The target is a bacterial antibiotic biosynthesis monooxygenase.

Target sequence: MLKRIWRGWTTPANADAYEELLRSTIFPGIKDRAIPGFVAIELLRRPLDTEVEFVTMMTFTDDNAVINFAGPSKEAVVPPAARKLLSRYETHAAQYELRIG

Starting nanobody, numbered sequentially along the chain: QVQLQESGGGLVQAGGSLRLSCTTSGFTFSHYIMSWFRQAPGEEREFVGAIGSSIGITDYADSVEGRFTISRDNAKNTFYLQMNSLKTEDTAVYYCARMLYPFPRTDPDKFYDVWGQGTQVTVSS

Folding the sequences together gives this model.
Amino acid sequence: MLKRIWRGWTTPANADAYEELLRSTIFPGIKDRAIPGFVAIELLRRPLDTEVEFVTMMTFTDDNAVINFAGPSKEAVVPPAARKLLSRYETHAAQYELRIG
Amino acid sequence: QVQLQESGGGLVQAGGSLRLSCTTSGFTFSHYIMSWFRQAPGEEREFVGAIGSSIGITDYADSVEGRFTISRDNAKNTFYLQMNSLKTEDTAVYYCARMLYPFPRTDPDKFYDVWGQGTQVTVSS
Repeated sequence: MLKRIWRGWTTPANADAYEELLRSTIFPGIKDRAIPGFVAIELLRRPLDTEVEFVTMMTFTDDNAVINFAGPSKEAVVPPAARKLLSRYETHAAQYELRIG
Repeated sequence: QVQLQESGGGLVQAGGSLRLSCTTSGFTFSHYIMSWFRQAPGEEREFVGAIGSSIGITDYADSVEGRFTISRDNAKNTFYLQMNSLKTEDTAVYYCARMLYPFPRTDPDKFYDVWGQGTQVTVSS
């Protein structure tokens, strides 16, 4: 099992809209694709001094499953509506082997 | 059989308004970011705007911001482009498209996987 972790940040004013976009549209759309080896997707949120941090955490069966999701480059690209809401985000996601879960 | 169909195009005088519709079928409409594009003769397709959620999470090209509004009705599997204060440079064939996500892929030809056939908008002076 692998975890793919990706971080993005919003202003406080954009935080609720960003979360709603993920809840109502993006995460359901990912689940609908029934991507081989995709297991789960979760969103974490914490306020910082001037921003709100979001962590998207995905679970995959193996590295081929990550490639089925993100393509060979595994680059994270933000869709138009989401990029309007994000102040900054990681160019690449971090990938971890799940040891204890 | 995923399908998108535009309607509502026509001839309108500069300064006028027009509302386009894109009716969709064959997929769970509410789970996709939807976009409008346009193409004038001899030009490349140009992004007009996108909508991610029915609560007004939208993104617009600078050339249309403040004049155009995108909305969606998930119950009718339809989204709309309200065009106000139309100018002659808005004359184009307008297309709706379904965004392929997650993205990126290394193949940019797959950014939008389904397109409508287009509807002509002509703005006369």

All structures and effects on binding here are a prediction model's estimates, presumably reasonable but not measured.

## Proline 104 to isoleucine

Replacing proline 104 with isoleucine in the binder's CDR3 gives a large predicted loss. The proline rests against target Glu75, whereas the variant has no reliable pose from which to read new contacts. A branched side chain may fit this turn poorly. The starting nanobody remains the working design.

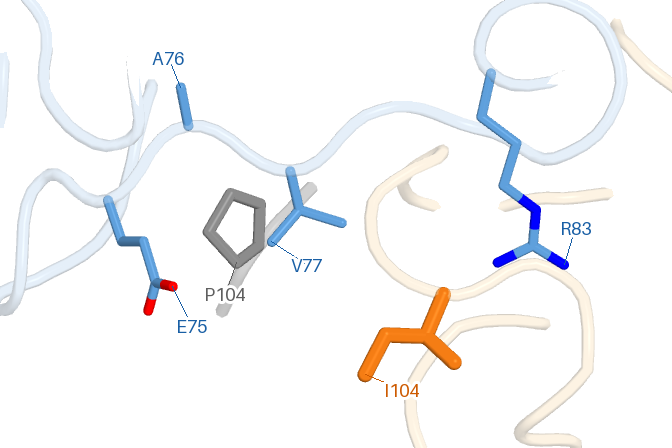
Proline 104 to isoleucine, overlaid on the earlier pose, with the old side chain gray, the new one orange and target residues, including Glu75 and Val77, blue. Throughout, dashed lines are the polar contacts of just the one model drawn; the discussion ignores those that don't recur across predictions.

## Histidine 31 to asparagine, isoleucine 33 to valine

With histidine 31 to asparagine and isoleucine 33 to valine, both in CDR1, predicted affinity falls sharply. Binder His31 contacts target Pro28 and hydrogen-bonds to Asp32, while binder Ile33 meets target Ile26 and Pro79. Smaller side chains could weaken either patch, but the variant cannot be placed confidently and neither replacement can be singled out.

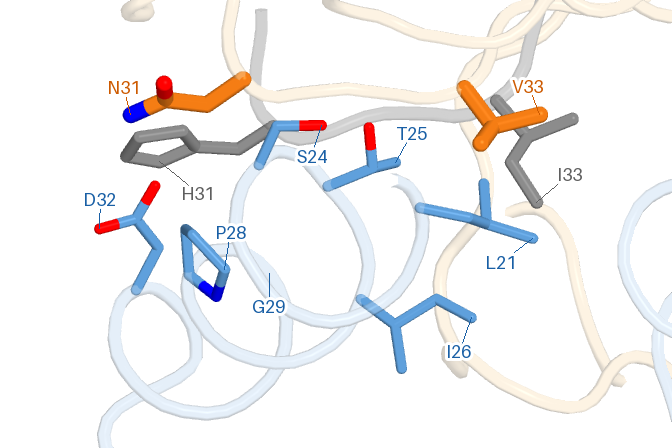
Histidine 31 to asparagine and isoleucine 33 to valine, near target Ile26, Pro28 and Asp32.

## Isoleucine 57 to valine

Isoleucine 57 to valine in CDR2 is expected to hurt considerably. The isoleucine covers a nonpolar patch formed by target Ala17, Leu21, Ala81 and Leu85. Valine, one carbon smaller, may cover it less well, though no dependable pose confirms this.

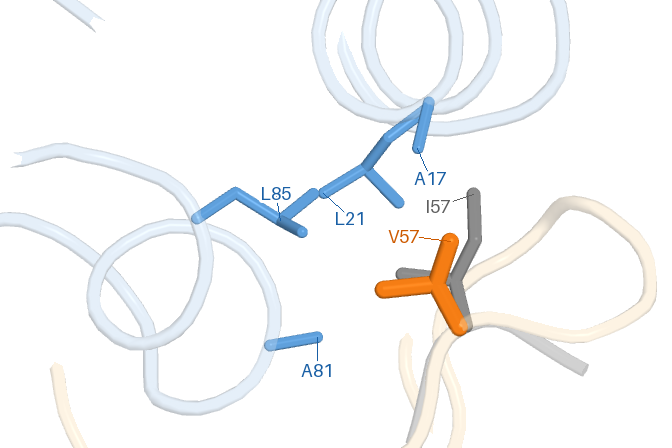
Isoleucine 57 to valine, overlaid on the earlier pose among target Ala17, Leu21, Ala81 and Leu85.

## Histidine 31 to tyrosine

Predicted affinity decreases steeply with histidine 31 to tyrosine in CDR1. The larger ring might disturb the histidine's fit against target Pro28 and its hydrogen bond to Asp32, but the modelled complex is too uncertain to tell.

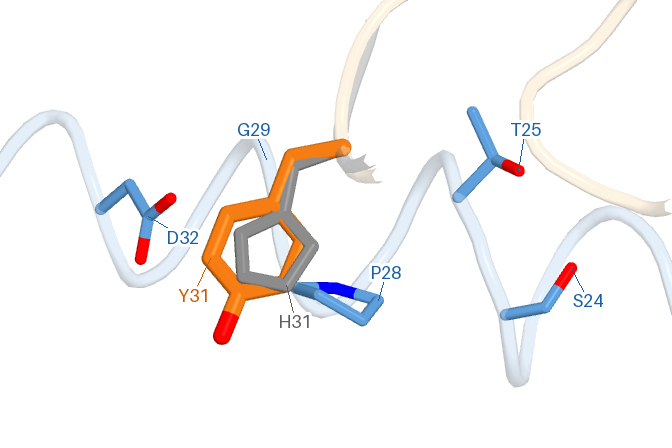
Histidine 31 to tyrosine, overlaid on the earlier pose beside target Pro28 and Asp32.

## Isoleucine 55 to leucine

Changing CDR2 isoleucine 55 to leucine brings a large predicted loss. Isoleucine lies against target Glu20, and the leucine variant finds no convincing placement. Since the two are equal in size, branching may be what matters.

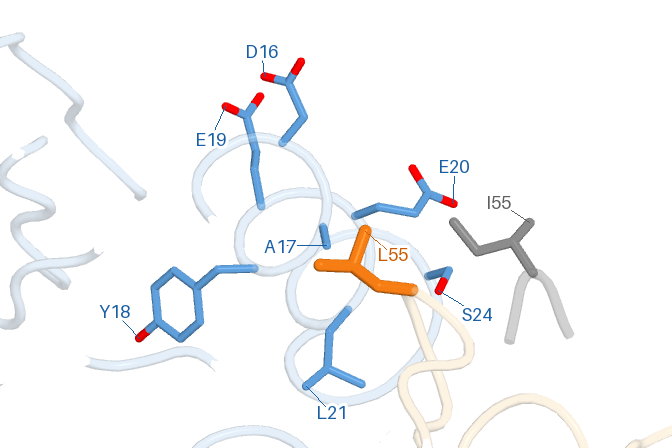
Isoleucine 55 to leucine, overlaid on the earlier pose near target Ala17, Glu20 and Leu21.

## Aspartate 59 to isoleucine

Aspartate 59 to isoleucine in CDR2 is expected to reduce affinity greatly. The aspartate forms a salt bridge with target Arg83 and contacts Pro80 and Lys84. The new pose is uncertain, but removing a negative charge beside two basic residues is a plausible cause.

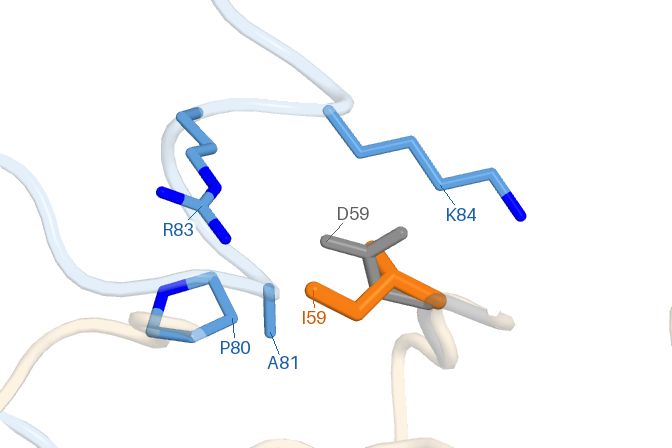
Aspartate 59 to isoleucine, overlaid on the earlier pose by target Pro80, Arg83 and Lys84.

## Threonine 28 to glutamate

When CDR1 threonine 28 becomes glutamate, predicted affinity falls a long way. Threonine only grazes target Asp32. Glutamate could repel that carboxylate, although the variant yields no trustworthy structure to check.

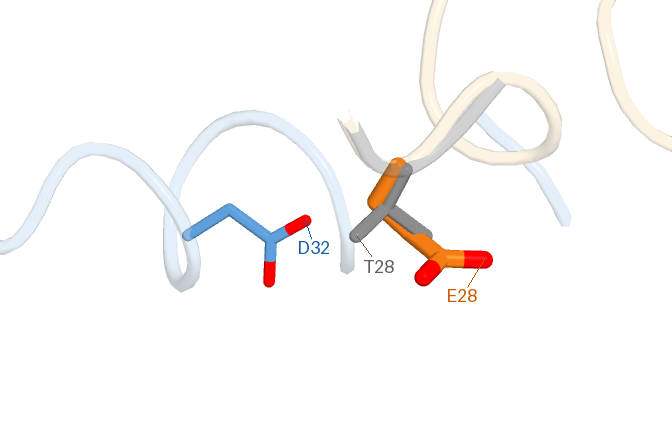
Threonine 28 to glutamate, overlaid on the earlier pose next to target Asp32.

## Proline 104 to lysine

Proline 104 to lysine in CDR3 produces a large predicted loss. Lysine could in principle pair with target Glu75, which the proline touches, yet no reliable complex emerges. As with isoleucine, added bulk may be the difficulty.

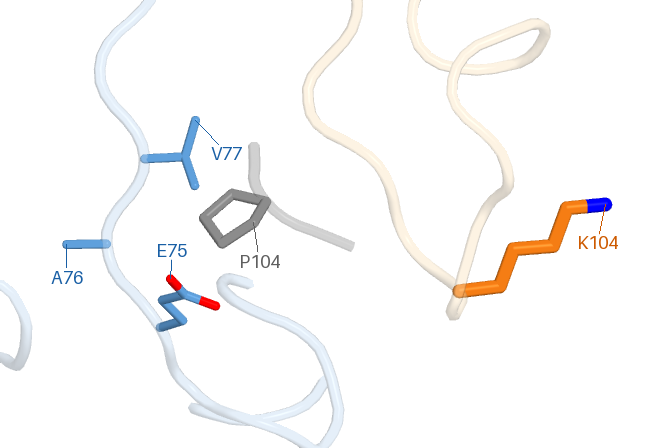
Proline 104 to lysine, overlaid on the earlier pose near target Glu75, Ala76 and Val77.

## Threonine 58 to tryptophan

Threonine 58 to tryptophan in CDR2 is expected to hurt badly. Threonine hydrogen-bonds to target Lys84 through backbone, and the variant's placement is unresolved. Such a bond need not depend on the side chain, so the contacts leave the loss unexplained.

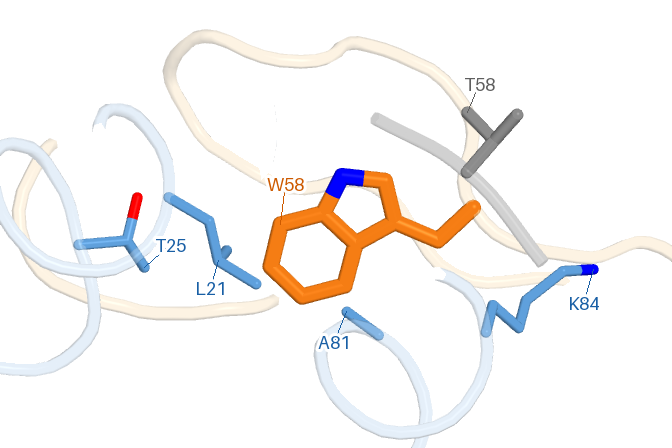
Threonine 58 to tryptophan, with target Leu21, Thr25, Ala81 and Lys84.

## Serine 53 to glycine

With serine 53 to glycine in CDR2, predicted affinity rises. Serine only brushes target Leu21, Ser24 and Thr25, while glycine makes a backbone hydrogen bond to Thr25 in place of the one from binder Gly52. Binder Pro102 also gains a backbone bond to target Arg33. Removing the side chain probably lets the loop settle against the helix. This variant becomes the working design.

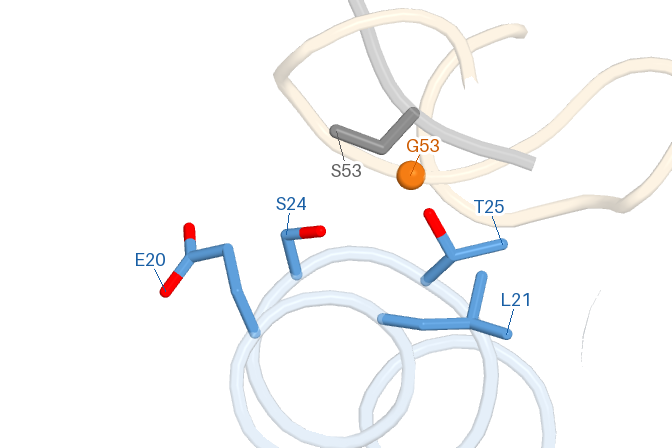
Serine 53 to glycine, facing target Leu21, Ser24 and Thr25.

## Proline 104 to glycine, phenylalanine 111 to methionine

Proline 104 to glycine and phenylalanine 111 to methionine, both in CDR3, together give a predicted gain. In the working design Pro104 has no steady target contact, while glycine skims several target residues, including Ser73, Glu75 and Val77. Methionine keeps the phenylalanine's contact with Val77.

Elsewhere, binder Tyr32 meets target Gly29, and binder Pro102 loses its contacts with target Arg33 and Phe69. A more flexible loop may seat better, but neither replacement can claim the credit alone. Both are carried forward.

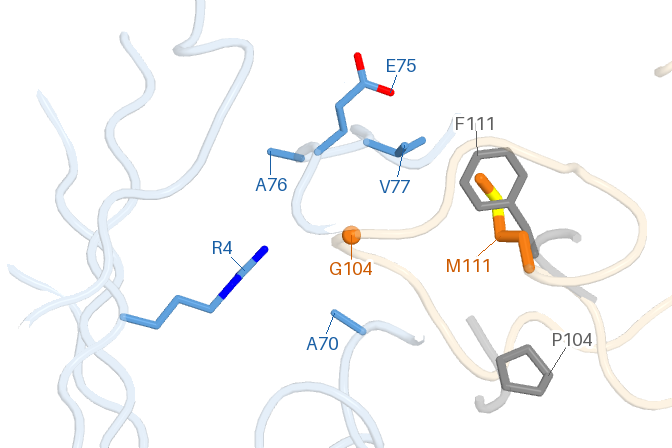
Proline 104 to glycine and phenylalanine 111 to methionine, with the old binder overlaid on the new pose near target Glu75 and Val77.

## Threonine 106 to glutamate

Threonine 106 to glutamate in CDR3 leaves predicted affinity essentially unchanged. Threonine sits against target Glu75 and Val77. Glutamate instead hydrogen-bonds to target Ser73 but brings its charge close to Glu75, so the two effects may cancel. The working design keeps threonine.

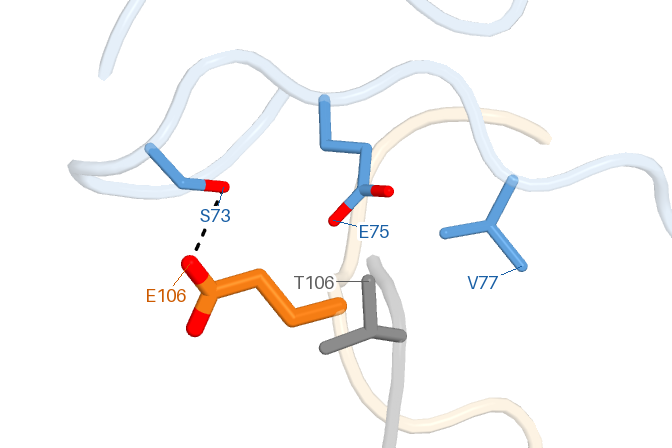
Threonine 106 to glutamate, beside target Ser73, Glu75 and Val77.

## Threonine 58 to tryptophan, revisited

On the current working design, threonine 58 to tryptophan causes a large predicted loss. The backbone bond to target Lys84 survives, but binder Ser30, Ala50 and Ile57 lose their contacts with target Thr25, Pro80 and Ala17, respectively. The bulky ring seems to shift the binder without adding a contact of its own, and threonine stays.

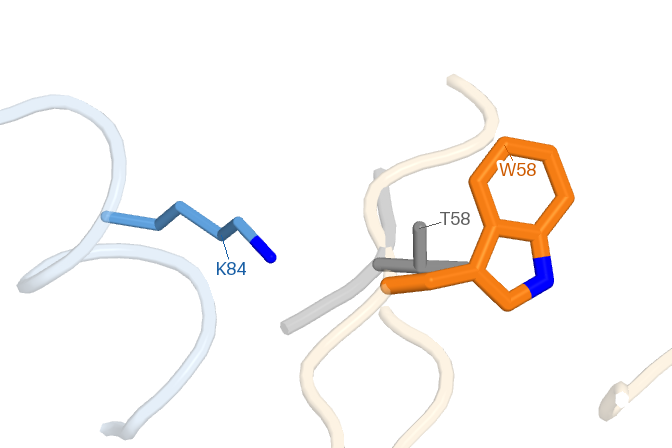
Threonine 58 to tryptophan, next to target Lys84.

## Proline 102 to glycine

Proline 102 to glycine in CDR3 is expected to enhance affinity. Proline rests on target Pro79, whereas glycine makes only glancing contact with target Arg33, Phe69, Ala70 and Glu75.

The benefit may lie elsewhere, as binder Tyr32 and Ser54 gain hydrogen bonds to target Asp32 and Thr25, respectively, and binder Tyr101 gains a backbone bond to target Arg33. These apparently outweigh the packing that binder Tyr32 and Ile57 lose with target Gly29 and Ala17. The replacement joins the working design.

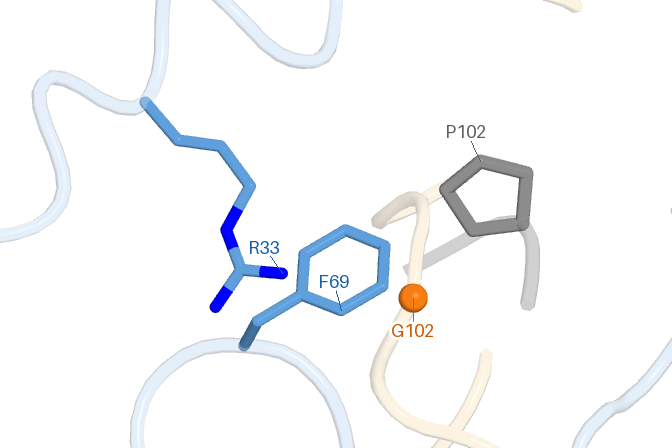
Proline 102 to glycine, with the old binder overlaid on the new pose by target Arg33 and Phe69.

## Histidine 31 to tyrosine, revisited

Histidine 31 to tyrosine now leaves predicted affinity about level. Tyrosine preserves the packing against target Pro28 and Asp32 but lacks the hydrogen bond, and binder Ser54 loses its bonds to target Thr25. Given the earlier large loss, tolerance here seems to depend on the rest of the interface. Histidine is retained.

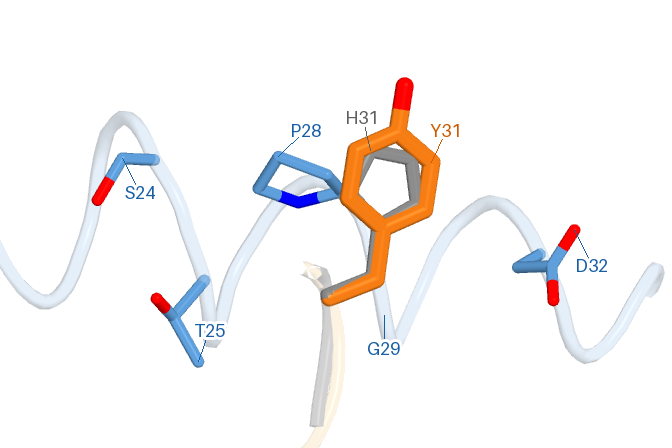
Histidine 31 to tyrosine, near target Thr25, Pro28 and Asp32.

## Glycine 53 to tyrosine

Changing CDR2 glycine 53 to tyrosine makes predicted affinity fall steeply. Glycine lightly touches target Thr25, and with tyrosine the binder has no credible pose. There is probably too little room beside the helix, which also fits glycine's advantage over serine.

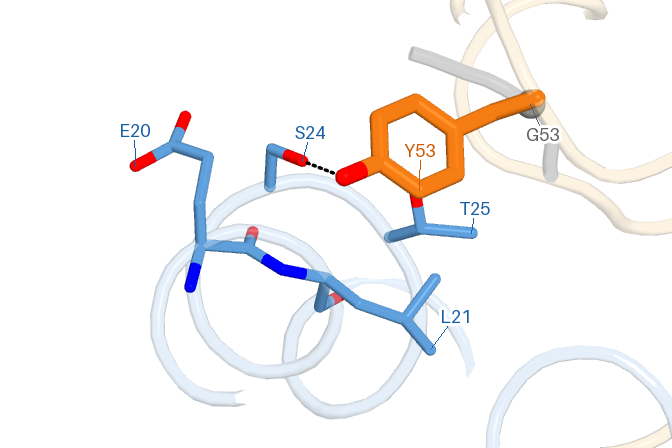
Glycine 53 to tyrosine, facing target Glu20, Leu21, Ser24 and Thr25.

## Isoleucine 55 to leucine, glycine 102 to glutamate

Combining isoleucine 55 to leucine in CDR2 with glycine 102 to glutamate in CDR3 is expected to reduce affinity greatly. Leucine contacts target Ala17 instead of Leu21. Glutamate lies against target Arg33 and Phe69, which glycine only grazes, and forms a salt bridge with Arg33. CDR2's hydrogen bonds rearrange, and binder Tyr32 loses its bond to target Asp32.

A new salt bridge thus does not guarantee a predicted gain. Leucine is suspect because it fares poorly alone in the starting design, but glutamate may contribute. Neither is kept.

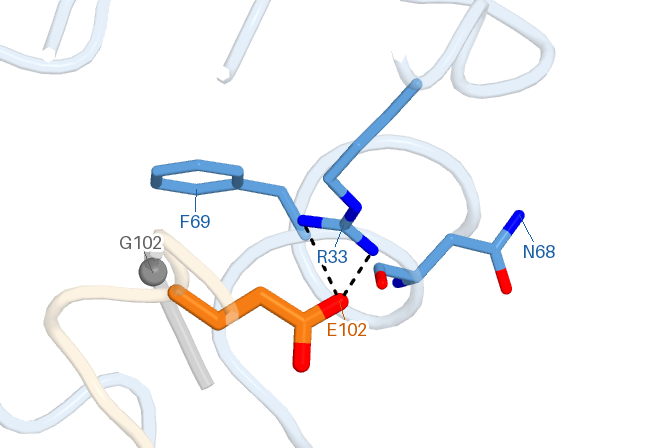
Glycine 102 to glutamate, with target Arg33, Asn68 and Phe69.

## What the predictions favor

The best design overall carries serine 53 to glycine, proline 102 to glycine, proline 104 to glycine and phenylalanine 111 to methionine, for a large predicted gain over the start and a confidently modelled interface.

Final sequence: QVQLQESGGGLVQAGGSLRLSCTTSGFTFSHYIMSWFRQAPGEEREFVGAIGGSIGITDYADSVEGRFTISRDNAKNTFYLQMNSLKTEDTAVYYCARMLYGFGRTDPDKMYDVWGQGTQVTVSS

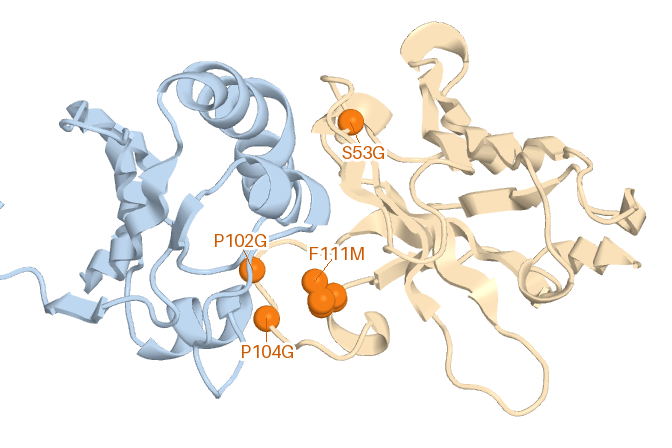
The final complex, with the target pale blue, the binder pale orange and side chains that differ from the start as orange spheres.

The predictions favor a nonpolar core with closely fitting side chains. Binder Ile33, Phe47, Ala50 and Met99 gather around target Pro79 and Pro80, and binder Tyr101 covers target Ile26, Gly29 and Ile30, though none of these binder positions is varied alone. Isoleucine is preferred to leucine at binder position 55, against target Leu21, and to valine at 57, against target Ala81 and Leu85.

Among polar contacts, the models favor binder Asp59 opposite target Arg83. Binder Ser30 and Ser54 hydrogen-bond to target Thr25, and binder His31 and Tyr32 to target Asp32, with tyrosine at 31 tolerated only in the improved design.

Glycine is favored at binder positions 53 and 102, and at 104 in combination with Met111. The predictions argue against bulky side chains at 53, 58 and 104, against removing the charge at 59, and against glutamate at 28, near target Asp32.